Edits to a minibinder against 5-formyltetrahydrofolate cyclo-ligase

A helical lysine, met by a cluster of acidic binder side chains, marked the site on the target, 5-formyltetrahydrofolate cyclo-ligase from Candidatus Manganitrophaceae bacterium. All structures and outcomes here were computed from models of the interface, not measured.

Target sequence: MPHEAEKKSIRKKLQLERRGIGATERHRKSQAIMAFLLQLDPFRKARTIQLYLSYATEVETSPIFHFARRKNKQIAVPILDRAHCALQFSELNTLSPHMLEKSPLGISQPRLEFQKKIDPKTIDLWIIPGLAFDPQGNRLGYGKGYYDRALQNIQQPVLGLAFEIQIIPHLPVETRDVPVDYIITEKRTIVCKGGRTT

Starting 81-residue minibinder: MKVYKFNLELLKSMSREELKKVVKEIVIKIYKESGDELNDEQKKELKESFFFVEDDGVYLTFGKHFFFFSFETNEVEVFPQ

This is the structural model for those sequences.
């Protein structure tokens, strides 16, 4: 692909910069991101959300999970299917450790015996991670294309959560890359002009 | 999850500023009663923590816990993060 060297360089840089955010600062910034999210109309209206389970240096999502459950939103979380290089999605009602396992990539997911598959077309709002975003809604993931494949036929809104340092002016774009409609950082909500819905 | 009872009817009538103070005082009391009394640095951190007022209650994240103060049940629910 014509942009792979540039994408690899951006991923390496942003992974390093995000690791530089200490735990206390990440917690505070994640609280600020949640404050913006709670005011976002697509989030407030959604009955079913997809929500990634944060790990390592990502924006923390467990407070969002608890809030959404108290509002009776159905939550679909990703399940890694490495055999098919794909994401599936399962209902999850609690973050209790006995319900969870680590995927081969080290990310929490529902244990196989508790998985309750969700049809992606029933998801009203997608809340996804990324290493970098630009204001047009372009997203750079971890390099495996899991969300780009999962979102190919999805018409519902897609929201990226990121720290402000992950926002760069311009990302290289390829035809198979799926943009987001909104980006929330600790400083702002970005409504993306190149977004897939309006 | 731990559950603590309090009088939510008074909370619903409070201004946002008074509600902010009372909710955080309840959090301090919960920590004291659990044997993990907050020091002055932690109390300052709590003072700066985000809280959210919704029609069903108050939501607050502090430290390794998520707190929900239910206007319906007169309880505070405490979840680990």

That lysine, K71, formed salt bridges with the binder's E54, D55 and D56. Nearby, aromatic side chains from the binder's strands lay against the target's helices, covering A35, L38, P63, H66, F67 and R70, among others. Each mutant was made from, and compared with, the best binder so far, called the incumbent.

In the F50→Y + F66→Y + F68→I mutant, predicted recognition of the target was poorer. Y50, on strand 2, lost the target's A35. On strand 4, Y66 exchanged the target's F67 for M34, while I68 stayed against R70. No single edit could be blamed.

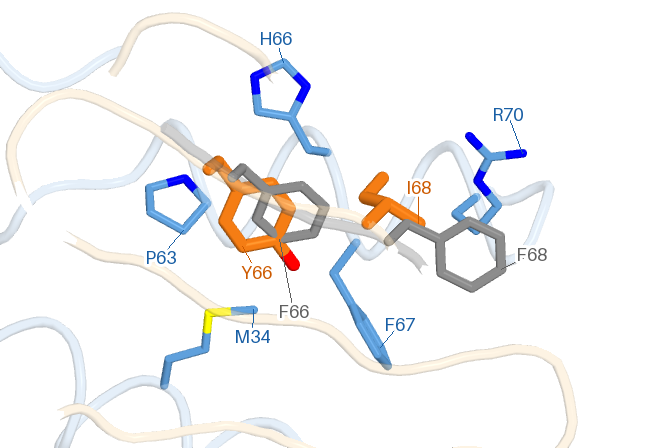
F66→Y + F68→I, with old side chains gray, new ones orange, and target M34, P63, H66, F67 and R70 blue. The close-ups each come from a single predicted structure, whose polar contacts are dashed; the description keeps to bonds found in a majority of the models.

The F52→Y + F66→Y + F79→A mutant looked like a large step backward in the prediction. The original phenylalanines had covered target residues including M34, L38, H66 and F67. With hydroxyls added and a ring removed, the binder could not be placed reliably.

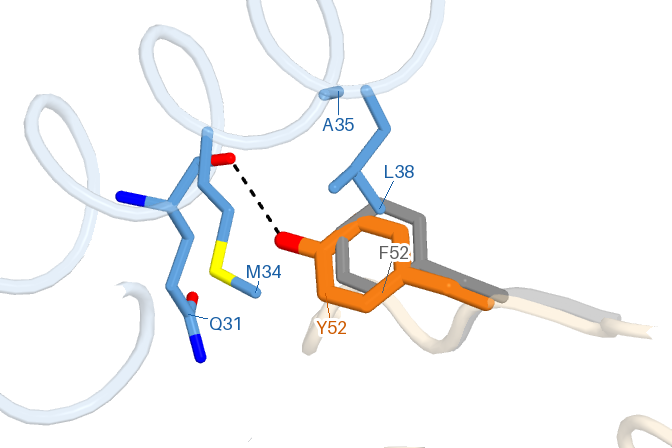
F52→Y beside target Q31, M34, A35 and L38.

For E54→R + P80→N + Q81→M, the computed verdict was a large loss. E54, on strand 2, had paired with the target's R44 and K71, and the terminal loop had touched P63. No dependable complex emerged, but an arginine facing those positive charges was plausibly repelled.

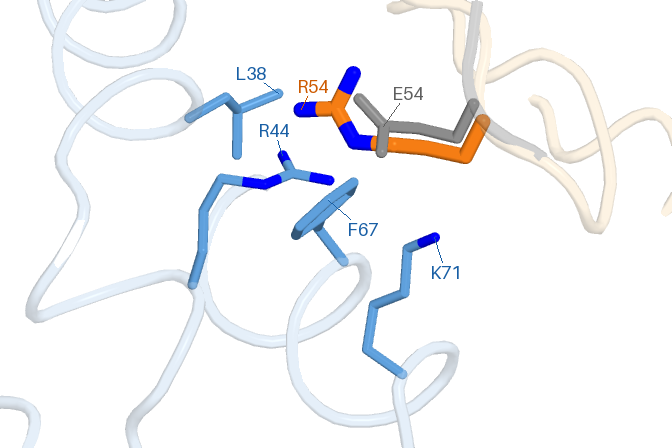
E54→R, laid onto the earlier design's pose, with target L38, R44, F67 and K71.

In the F50→R + Y59→L + F79→Q mutant, modelled recognition was far poorer. The edits removed rings that had rested on target residues including A35, F67 and H66, respectively. Lost aromatic surface may have mattered, although the binding mode was too uncertain to tell.

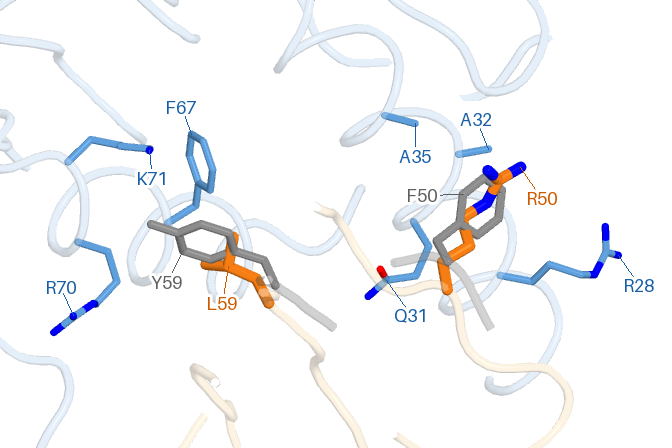
F50→R + Y59→L near target Q31, A35, F67 and R70.

The E48→K + T61→V + F79→Y mutant looked like a predicted improvement and became the incumbent. V61, on strand 3, kept the target's P63 and added Q31, perhaps because a methyl suited that spot better than threonine's hydroxyl. Y79 stayed on the target's H66, K48 in helix 3 made no steady contact, and binder F52 lost A35. None of the edits was tested alone.

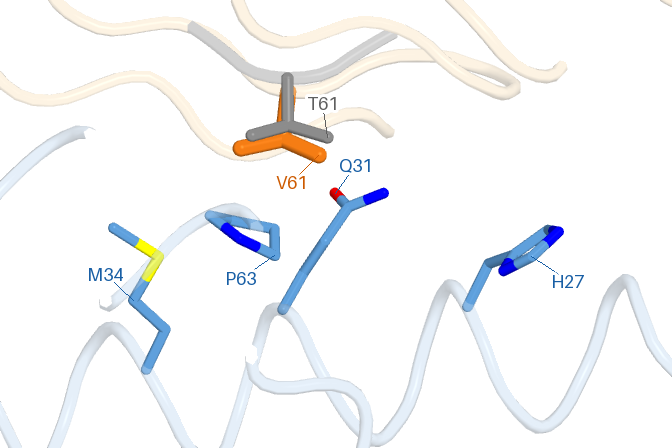
T61→V among target H27, Q31, M34 and P63.

For F50→E, the computed verdict was neutral, and the incumbent stayed. Glutamate still lay against the target's Q31 but lost the backbone hydrogen bond to it and the contact with A35. Binder F52 picked up A35, possibly compensating.

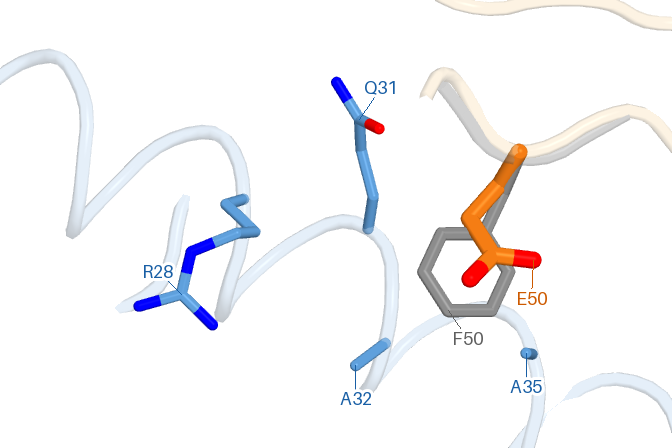
F50→E with target R28, Q31, A32 and A35.

In the E54→M mutant, predicted recognition was poorer. Methionine retained the nonpolar contact with the target's F67 but gave up the salt bridges to R44 and K71. This single edit suggested that the position needed charge as well as packing.

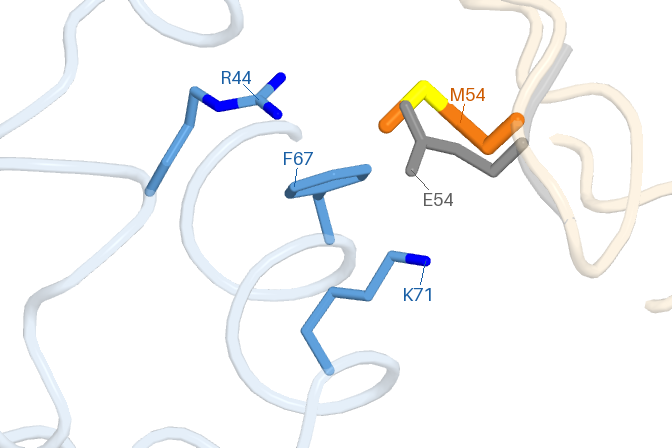
E54→M facing target R44, F67 and K71.

The F68→I mutant looked like a step backward in the model. Isoleucine still touched the target's R70, and other binder residues even gained contacts, so the contacts alone did not explain the loss. A flat ring may have lain along arginine better than a branched chain did.

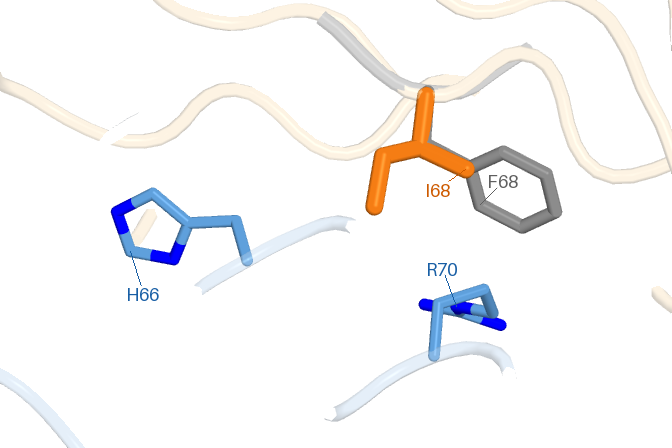
F68→I beside target H66 and R70.

For Y59→W + F66→Y + Y79→W, the computed verdict was a large loss. The earlier rings, on strands 3 to 5, had fitted around the target's P63, H66, F67 and R70. Enlarging them together may have crowded that helix, but there was no trustworthy structure to confirm it.

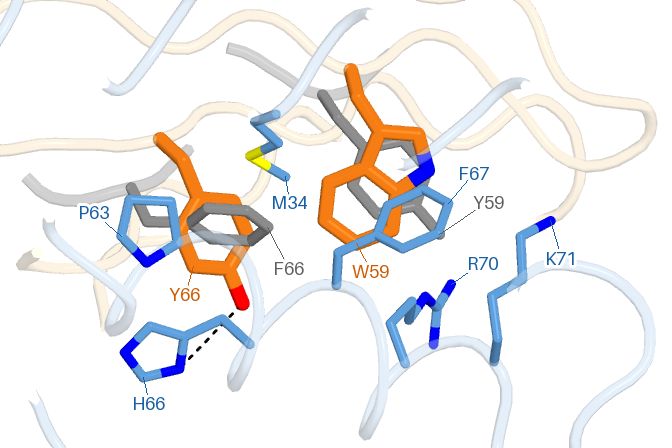
Y59→W + F66→Y near target P63, H66, F67 and R70.

In the E45→A + F52→L + F68→I mutant, predicted recognition was far poorer. A45 lost a glancing contact with the target's T24, L52 kept L38 and added F67, and I68 remained on R70. Elsewhere, binder D55 lost its salt bridge to K71 and V61 left the target's P63. F68→I, already unfavorable alone, probably contributed.

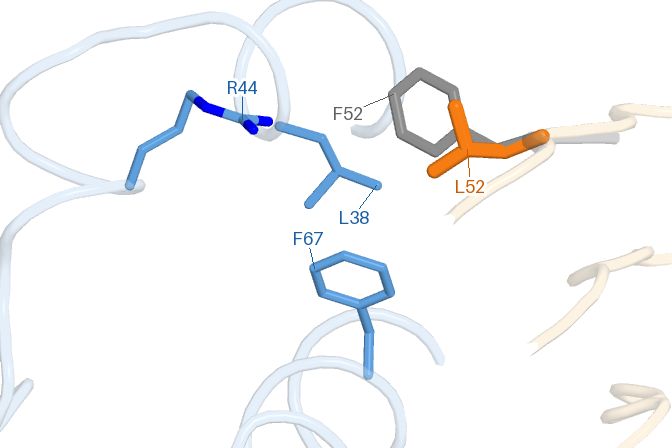
F52→L with target L38, R44 and F67.

The F52→Y mutant looked level with the incumbent in the prediction and was not kept. Tyrosine held the target's L38 and also reached F67, so this nonpolar patch apparently tolerated a hydroxyl without rewarding it.

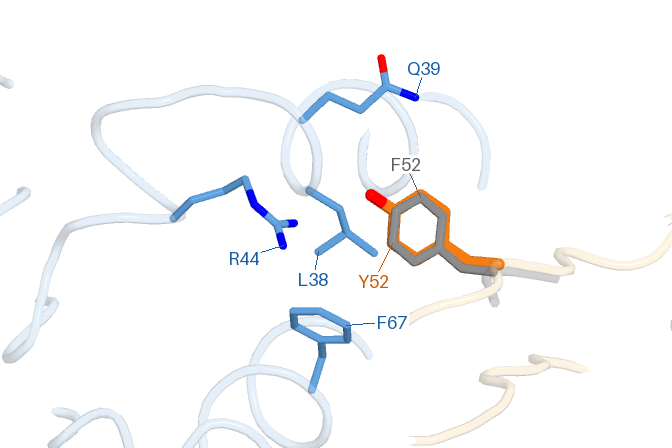
F52→Y among target L38, Q39, R44 and F67.

For F52→M + F66→L + Y79→N, the computed verdict was neutral, leaving the incumbent in place. M52 added the target's F67, L66 released P63, and N79 stayed on H66. Binder E77 lost its salt bridge to R70, while binder F50 and Y59 reached L38 and K71, respectively. Gains and losses may have cancelled.

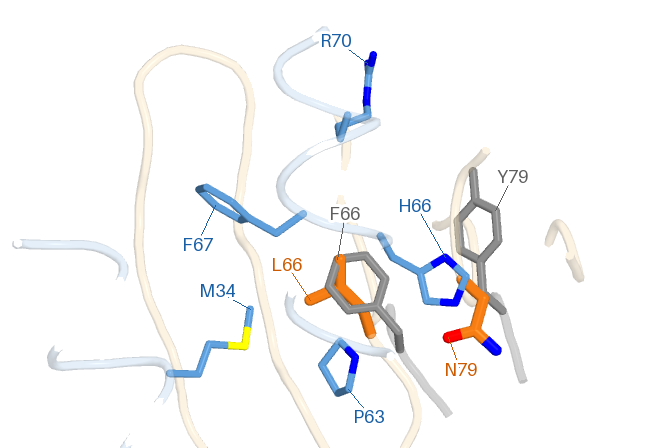
F66→L + Y79→N near target P63, H66, F67 and R70.

In the E45→D + E54→Q + Y59→E mutant, modelled recognition was far poorer. Q54 removed the charge that had faced the target's R44 and K71, and E59 replaced a ring that had covered F67 and R70. Either could have hurt, but the binder's position was left unresolved.

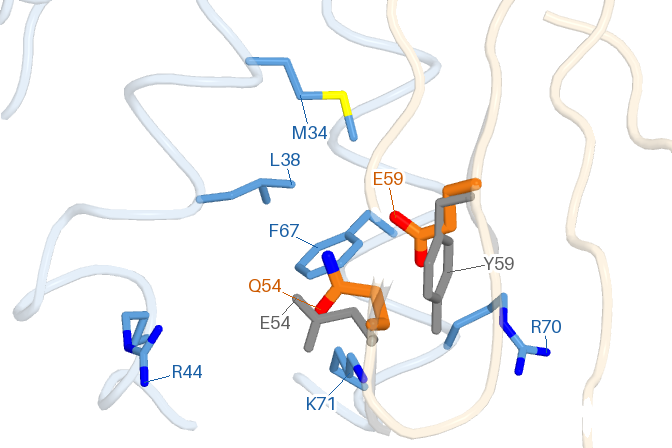
E54→Q + Y59→E with target R44, F67, R70 and K71.

The E54→Q + F66→Y + F68→L mutant looked like a large predicted setback. Its new contacts could not be assigned with confidence. It lacked both the acid facing the target's K71 and the ring on R70, features whose separate removal had already been costly.

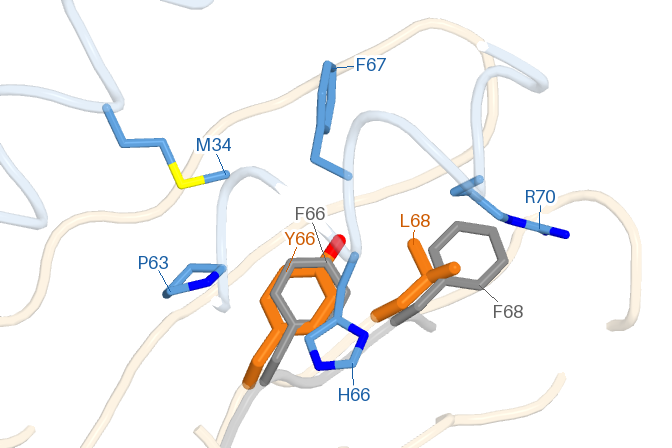
F66→Y + F68→L beside target P63, H66, F67 and R70.

For F50→L + F62→Y + Q81→N, the computed verdict was a gain, and all the edits were carried forward. L50 preserved the backbone hydrogen bond to the target's Q31 and traded A35 for M34, a reasonable nonpolar partner for leucine. N81 touched the target's S62 as well as P63, whereas binder Y62 made no lasting contact. Credit could not be divided among them.

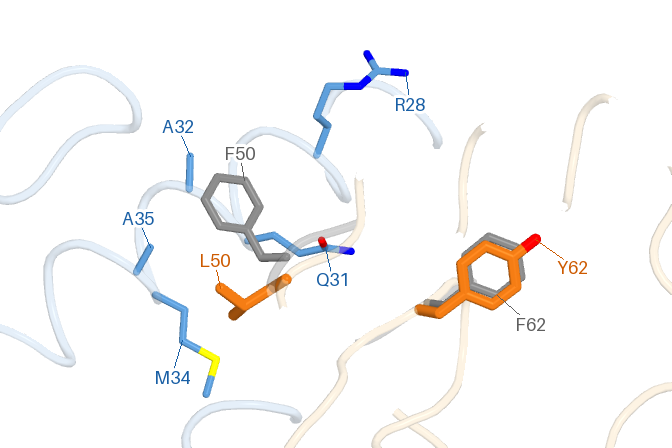
F50→L + F62→Y near target Q31, M34 and A35.

In the E45→R + F52→M + F66→W mutant, predicted recognition was far poorer. Binder F52 had covered the target's M34, L38 and F67, and F66 had met P63, H66 and F67. No reliable complex was obtained. Because M52 had been tolerated in another combination, tryptophan's bulk or the charge reversal at 45 seemed the likelier cause.

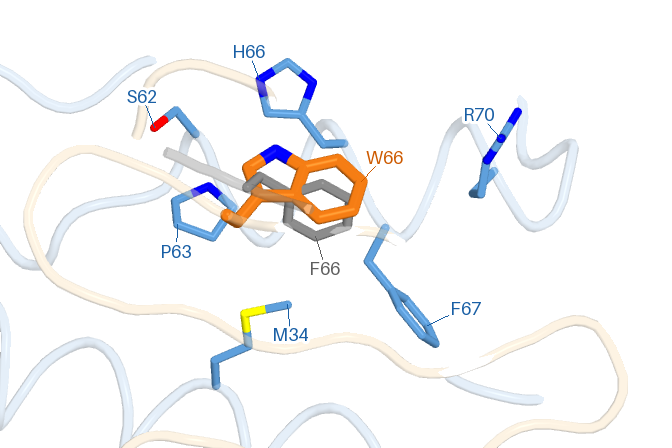
F66→W among target M34, P63, H66 and F67.

The F66→L mutant looked like an improvement in the model and became the incumbent. Leucine kept only the target's H66, releasing P63 and F67, and binder N81 lost its packing. However, binder G63 gained a backbone hydrogen bond to Q31 and E45 reached T24, although K48 came near the target's like-charged R28. The smaller side chain may have let the binder settle closer to the Q31 helix.

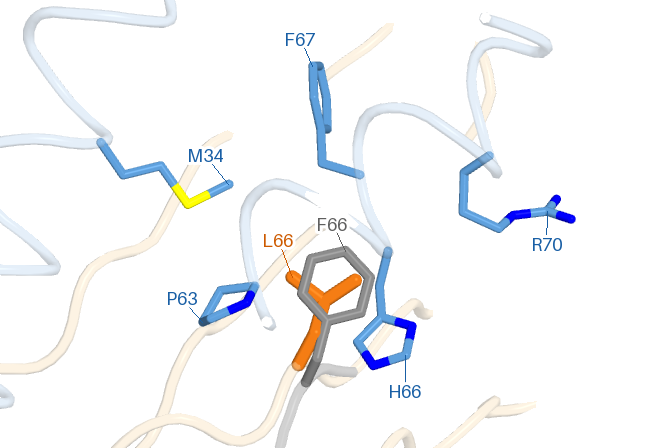
F66→L with target M34, P63, H66, F67 and R70.

For D56→A, the computed verdict was a loss. Alanine removed this loop position's salt bridge to the target's K71, and binder E54 also lost R44 and F67. New hydrogen bonds from binder Y59 and Y79 to R70 did not compensate, suggesting that D56 helped hold the acidic cluster in place.

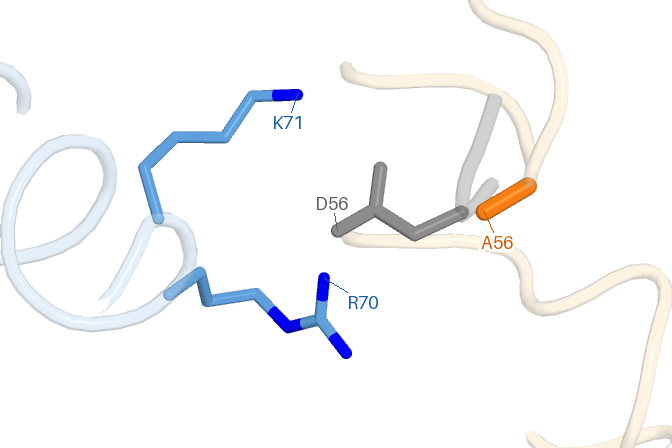
D56→A beside target R70 and K71.

The best design overall carried E48→K + F50→L + T61→V + F62→Y + F66→L + F79→Y + Q81→N. It was predicted to be far better than the start, with a confidently modelled interface.

Final sequence: MKVYKFNLELLKSMSREELKKVVKEIVIKIYKESGDELNDEQKKELKKSLFFVEDDGVYLVYGKHLFFFSFETNEVEVYPN

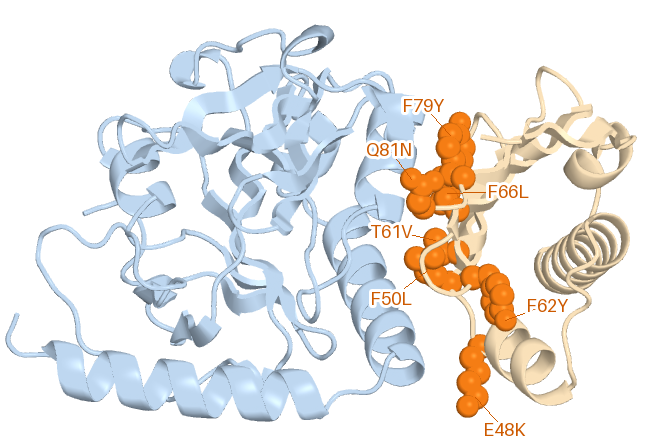
The final complex, with the target pale blue, the binder pale orange, and side chains that differ from the start as orange spheres.

The predictions favored acidic binder residues at 54 to 56 facing the target's K71, with E54 also reaching R44. Around the target's R70 they favored phenylalanine at 68, accompanied by Y59, E77 and Y79, whose individual contributions were not isolated. Nonpolar side chains at 50, 52 and 61 covered the target's Q31, M34, L38, P63 and F67, with some latitude at 50 and 52. At binder position 66, leucine was preferred to phenylalanine. The changes to avoid were removing the charge at 54 or 56 and replacing the ring at 68 with a branched chain. Enlarging position 66 and replacing Y59 were also disfavored, although both were tried only alongside other edits.